Mutations in a minibinder against a bacterial pyrrolo-quinoline quinone repeat domain-containing protein

The target is a bacterial pyrrolo-quinoline quinone repeat domain-containing protein, or possibly one domain of it.

Target sequence: MASTQMPWVAGDAVFVVDVSNRLMALGRNDGEVRWVAELPNAARWSGPVLAGNQVWVVSSAGLLVGVDARGGQISSKVDLDTDVFVTPVVAGGRMYILSDDADLIALN

Starting binder sequence: NESEEAREALKAILKLIQRALYRKGGDDDKEEVVNKFIEEIKKNPDMSYEEAMDFIEEFLKPLGIKFRYIN

Here is the predicted structure of the unmutated complex.
Amino acid sequence: MASTQMPWVAGDAVFVVDVSNRLMALGRNDGEVRWVAELPNAARWSGPVLAGNQVWVVSSAGLLVGVDARGGQISSKVDLDTDVFVTPVVAGGRMYILSDDADLIALN
Amino acid sequence: NESEEAREALKAILKLIQRALYRKGGDDDKEEVVNKFIEEIKKNPDMSYEEAMDFIEEFLKPLGIKFRYIN
């Protein structure tokens, strides 16, 4: 018996965040769950957005969470201490976040 | 180059402004602000990154938006 080893390449996955505080990576071609990351409880998550090897989501209370795109480990948490409901934008090696308190936040 | 980095930052900020307007429903004043942002960029297409950040900060000030950096 031969096991099929499906190499998982970054960019061959689809990332979805749901109302149950989960970020999931799905294989683009087969729909197979590659991993699930349990996120802290929040009323809402905005994202995901890819930057480097990480998938980023931000909670409605401004908790920014970075998750390793290959393995699904939470690697970064940043408390912005402000409400956020707009998906971040990544450009030029920076992430830009607009808060509901009218802060425009630039992160490296 | 620095000019390309500036253009990418300006496009990112414009995208965020447009998303915020869409979320809250557009009005004529906010659409006029977006058009002015685009026109000011066209006047100085070779802005340095520093100049672009200064422009963004000054442009956002009358909108009540504060610019912050987190390192």

Every structure and outcome here is computed, and none comes from a measurement.

1. The first step makes the mutations A12V and R19N in the binder's first helix. Ala12 rests on target Val89, while Arg19 lies against target Val86 and Thr87 and hydrogen-bonds to the backbone of Thr87 and Pro88. Predicted binding is weaker, so the starting sequence remains the working design. Val12 also reaches target Val90 and Ala91, but Asn19 makes no lasting contact, probably because it is too short to reach the loop.

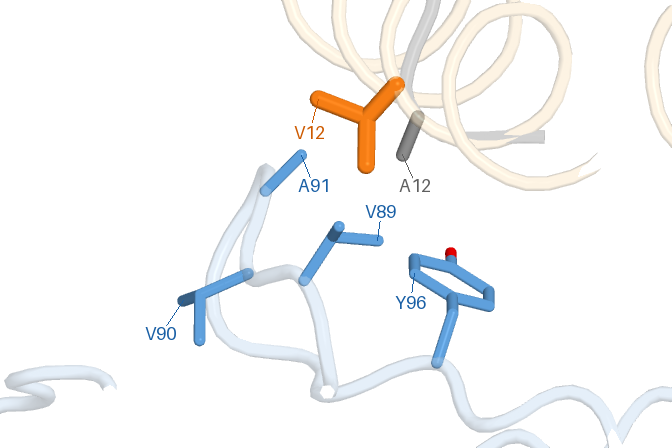
A12V beside target Val89, Val90 and Ala91, with the old side chain in gray, the new one in orange and target residues in blue. In every panel, a dashed line is a polar contact in that particular model; the text counts only contacts that most of the models share.

2. L16G and I70S replace two hydrophobic residues. Leu16 sits on target Val89, Tyr96, Ile97 and Leu98; Ile70, in the binder's strand, touches target Ile105 and Leu107 and pairs with the backbone of Ala106. The variant comes out far behind in the prediction and is dropped. It cannot be placed reliably on the target, plausibly because both nonpolar side chains are gone and glycine tends to loosen a helix.

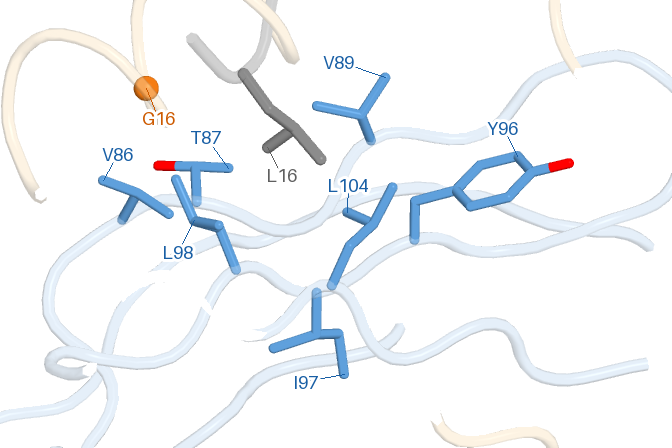
L16G with target Val89, Tyr96, Ile97 and Leu98.

3. I13V shortens a helix residue touching target Tyr96 and Leu104, and Y69A removes a strand residue's ring from beside target Ala106. Predicted binding is about the same, and the working design stands. Val13 keeps both partners, Ala69 only grazes Ala106, and binder Arg19 loses part of its hold on target Thr87 and Pro88. Neither larger side chain seems essential here.

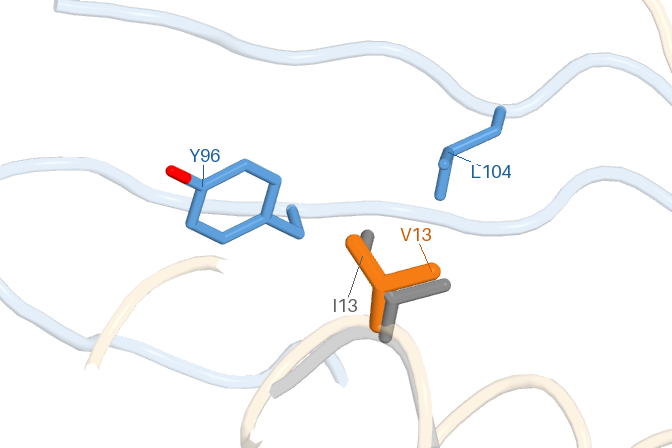
I13V next to target Tyr96 and Leu104.

4. A9G and R23Y both fall in the first helix. Ala9 just brushes target Tyr96, whereas Arg23 leans on target Phe85 and forms a salt bridge with Asp100. The pair is predicted to diminish binding and is not kept. With no dependable model of the complex, the cause is uncertain: tyrosine cannot supply the salt bridge, and glycine may destabilize the helix.

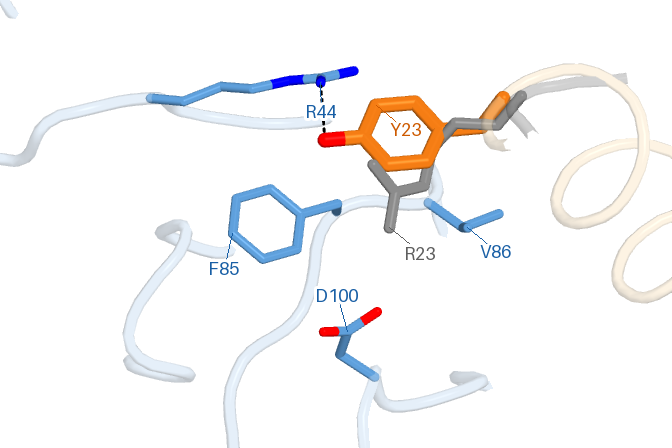
R23Y near target Arg44, Phe85 and Asp100.

5. K66R and I70R put arginines in the binder's strand. Lys66 makes only backbone hydrogen bonds, to target Ala102 and Leu104, and the Ile70 side chain meets target Ile105 and Leu107. Predicted binding is stronger, and this becomes the working design. Strand pairing holds, while Arg66 adds a salt bridge to target Asp103 and a hydrogen bond to the Asp101 backbone. Arg70 bonds to the backbone of target Asp79 and lies along Leu80 and Leu107, though binder Tyr49 lets go of target Arg94. Long, positive side chains appear to suit this acidic region, but the share of each mutation is unknown.

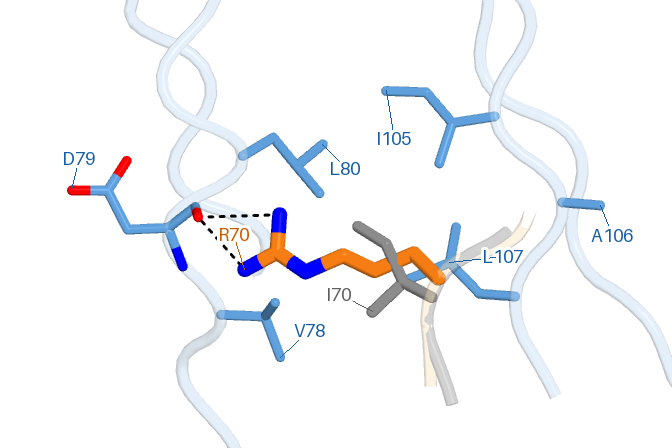
I70R among target Asp79, Leu80, Ile105 and Leu107.

6. Next come I65V, in the loop before the strand, and F67Y. Ile65 contacts target Leu98 and Leu104, and Phe67 contacts target Tyr96, Leu104 and Ala106. The prediction comes out about level, so neither is adopted. Val65 loses Leu98 and Tyr67 loses Tyr96, while binder Tyr69 gains packing and a hydrogen bond with target Asn108. These shifts may offset one another.

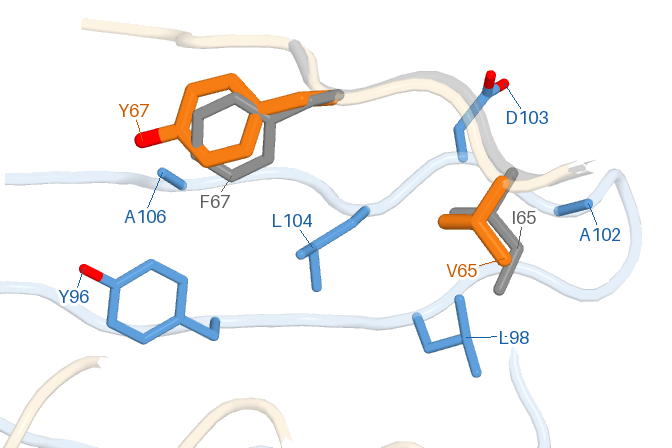
F67Y and I65V with target Tyr96, Leu98, Leu104 and Ala106.

7. R66W and R70N replace the arginines whose side chains engage target Asp101 and Asp103 (Arg66) and target Asp79, Leu80 and Leu107 (Arg70). Predicted binding is much weaker, and the arginines stay. Backbone pairing survives, but of those side-chain contacts only the one with Leu107 remains. The lost charges and hydrogen bonds probably outweigh the new contacts that binder Arg68 makes with target Leu80 and Ile105.

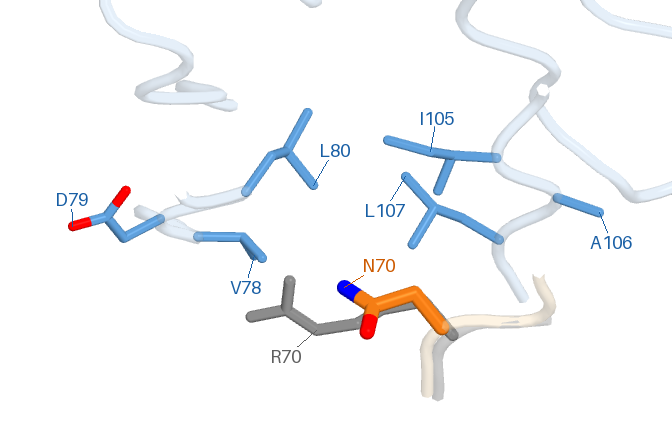
R70N beside target Asp79, Leu80, Ala106 and Leu107.

8. This step combines I13V, over target Tyr96 and Leu104, with R23K, at target Phe85 and Asp100. Predicted binding hardly changes, and the working design is retained. Val13 again keeps its partners, and Lys23 preserves the salt bridge without touching Phe85. Binder Leu16 and Ile65 lose some packing, while Tyr49 regains target Arg94. Positive charge may be the main requirement at position 23.

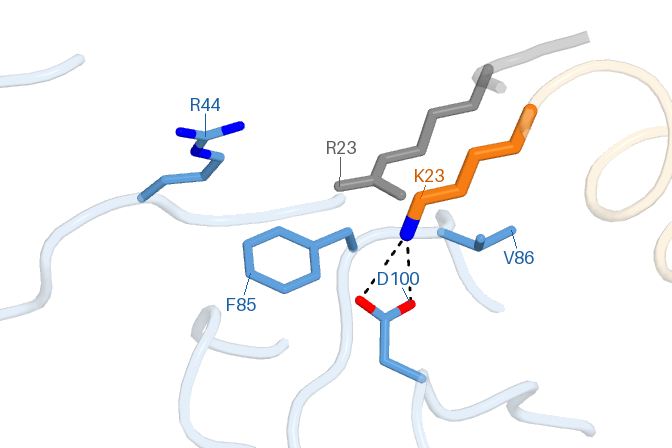
R23K with target Arg44, Phe85 and Asp100.

9. A12E puts an acid where alanine meets target Val89 and Tyr96, and R66L removes the arginine bonded to target Asp101 and Asp103. Together they come out behind in the prediction and are set aside. Glu12 touches target Val89 and Ala91, and Leu66 keeps only its backbone pairing. A charge on a nonpolar patch, the lost Arg66 bonds, or both could be responsible, despite a new salt bridge from binder Lys24 to target Asp100.

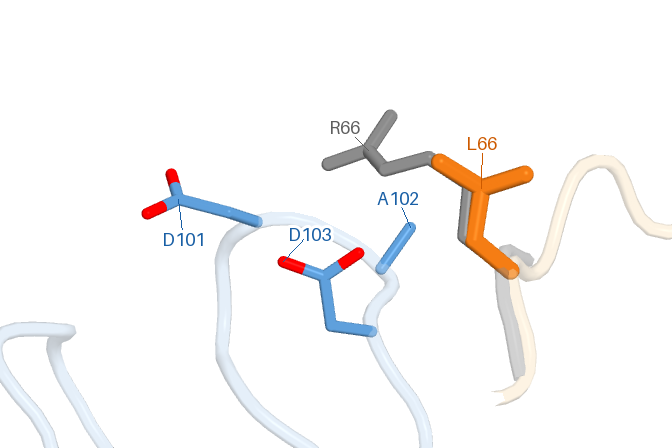
R66L alongside target Asp101, Ala102 and Asp103.

10. A20V enlarges a helix residue that skims target Val86 and Leu98, and R23Y swaps out the partner of target Phe85 and Asp100. These mutations are predicted to diminish binding and are discarded. Val20 settles on Leu98, but binder Leu16 loses both Val86 and Leu98, and Tyr23 finds no stable partner. As in step 4, the missing positive charge is a likely cost; Val20 may also crowd Leu16.

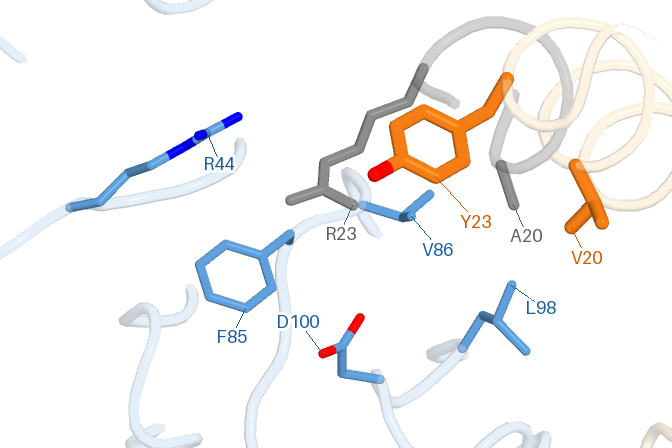
R23Y and A20V near target Phe85, Val86, Leu98 and Asp100.

11. I65L and F67Q alter the residues that between them cover target Tyr96, Leu98, Leu104 and Ala106. Predicted binding is weaker, leaving the working design as it is. Leu65 makes only glancing contact and Gln67 none that lasts. Binder Arg66 also loses its salt bridge, and Arg68 its backbone bond to target Leu104, which suggests that hydrophobic packing here helps seat the strand.

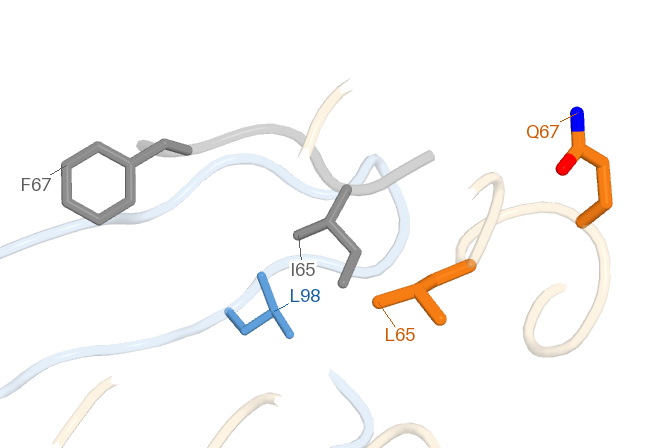
I65L and F67Q near target Leu98, with the old binder laid onto the new pose.

12. R66Y and Y69M change the strand where Arg66 bonds to target Asp101 and Asp103 and Tyr69 rests on target Ala106. In the prediction this variant comes out behind, and it is not carried forward. Met69 still touches Ala106, but Tyr66 offers only backbone pairing. The match with steps 7 and 9 points to the loss of Arg66, although each step includes a second mutation.

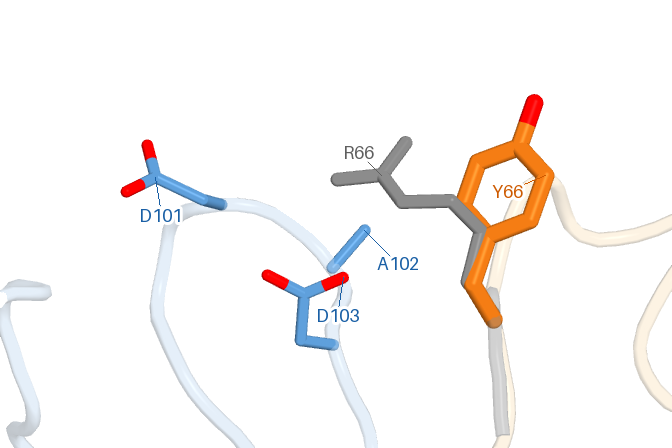
R66Y next to target Asp101, Ala102 and Asp103.

13. A9M and A12Y enlarge two helix alanines: Ala9, at the fringe of target Tyr96, and Ala12, against target Val89 and Tyr96. The pair is predicted to diminish binding sharply and is dropped. No reliable bound arrangement emerges to explain why. One possibility is that the bulky side chains hold the helix away from the target.

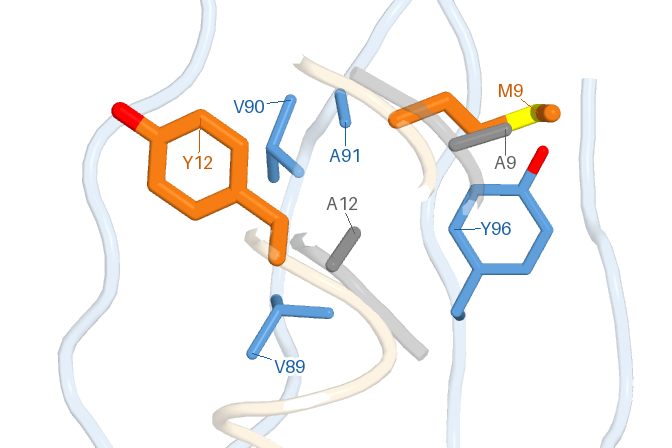
A12Y and A9M with target Val89, Ala91 and Tyr96.

14. L16M changes the residue lying on target Val86, Val89, Tyr96, Ile97 and Leu98, and N44A changes a binder loop residue with no regular target contact. The variant comes out ahead in the prediction and becomes the working design. Met16 keeps those partners except Ile97, Ala44 stays off the interface, and binder Lys24 gains a salt bridge to target Asp100. Flexible methionine may fit the patch more comfortably, but the contacts do not show which mutation helps.

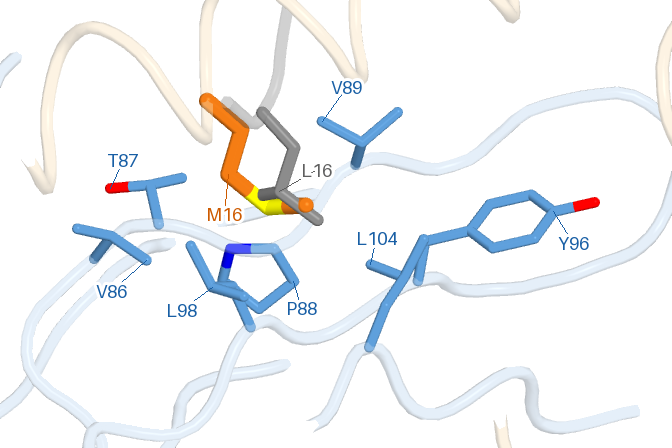
L16M among target Val86, Pro88, Val89, Tyr96 and Leu98.

15. A9T is paired with F67Y. Ala9 now lightly touches target Ala91, and Phe67 lies over target Tyr96, Leu104 and Ala106. The combination is predicted to boost binding, and both mutations enter the working design. Thr9 makes fuller contact with Ala91, while Tyr67 keeps Leu104 and Ala106 and leaves Tyr96. F67Y brought no net gain in step 6, so threonine may be the contributor, though the background and accompanying mutation differ.

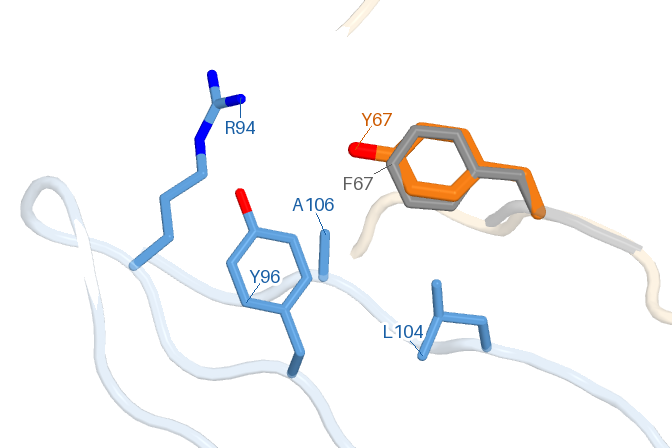
F67Y beside target Arg94, Tyr96, Leu104 and Ala106.

16. M16L restores leucine where methionine touches target Val86, Pro88, Val89, Tyr96 and Leu98, and K43A alters a second-helix residue with no lasting target contact. Predicted binding is weaker, so neither is kept. Leu16 trades Pro88 for target Ile97, and binder Arg19 regains contact with target Val86 and Thr87. Methionine's reach toward Pro88 may matter, though an effect of K43A cannot be excluded.

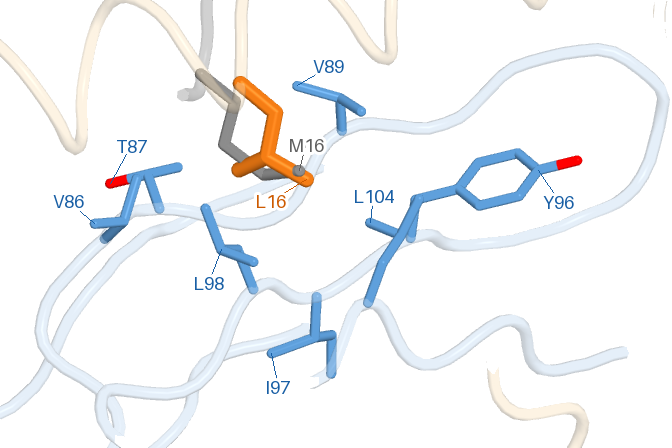
M16L with target Val86, Val89, Tyr96, Ile97 and Leu98.

17. M16L, on the same patch, now accompanies R68K. Arg68 forms a salt bridge with target Asp103 and backbone bonds with Leu104 and Ala106. This variant comes out behind in the prediction, and the working design stays. Lys68 keeps those contacts, while Leu16 again exchanges target Pro88 for Ile97. Binder Thr9 loses target Ala91, and binder Arg70 loses target Leu107. The mutation shared with step 16 supports, without proving, a preference for methionine.

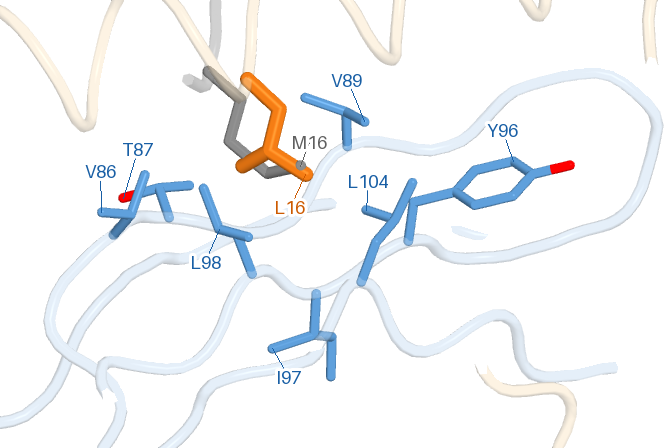
M16L near target Val86, Thr87, Val89, Tyr96 and Leu98.

The best design is the one from step 15, carrying A9T, L16M, N44A, K66R, F67Y and I70R. Its predicted binding is far stronger than that of the start, and its interface is modelled with confidence.

Final binder sequence: NESEEARETLKAILKMIQRALYRKGGDDDKEEVVNKFIEEIKKAPDMSYEEAMDFIEEFLKPLGIRYRYRN

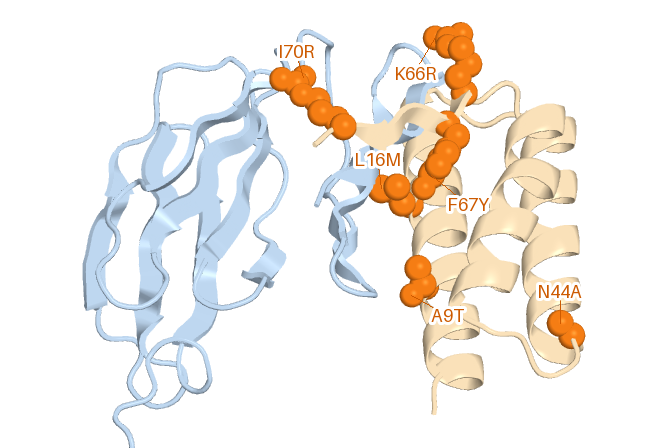
The whole final complex, with the target in pale blue, the binder in pale orange and side chains that differ from the start as orange spheres.

The predictions favor a binder that pairs a strand with target Ala102, Leu104 and Ala106 through the backbone of positions 66, 68 and 70. Arginine suits all three: Arg66 and Arg68 meet target Asp103, and Arg70 reaches the backbone of target Asp79. Position 67 favors an aromatic ring over target Leu104 and Ala106, supported by hydrophobic binder residues Leu60 and Ile65. Position 69 appears more tolerant.

On the helix, the predictions favor methionine at 16, against the target's nonpolar patch of Val86, Pro88, Val89, Tyr96 and Leu98. They also favor isoleucine or valine at 13, small residues at 9 and 12 (threonine and alanine in the best design), and a positive side chain at 23, which joins binder Lys24 at target Asp100.

Since all mutations come in pairs, the changes to avoid are inferred: glycine in the contacting helix, bulky residues at 9 and 12, an acid at 12, glutamine at 67, short polar residues at 70, and loss of positive charge at 23 or 66.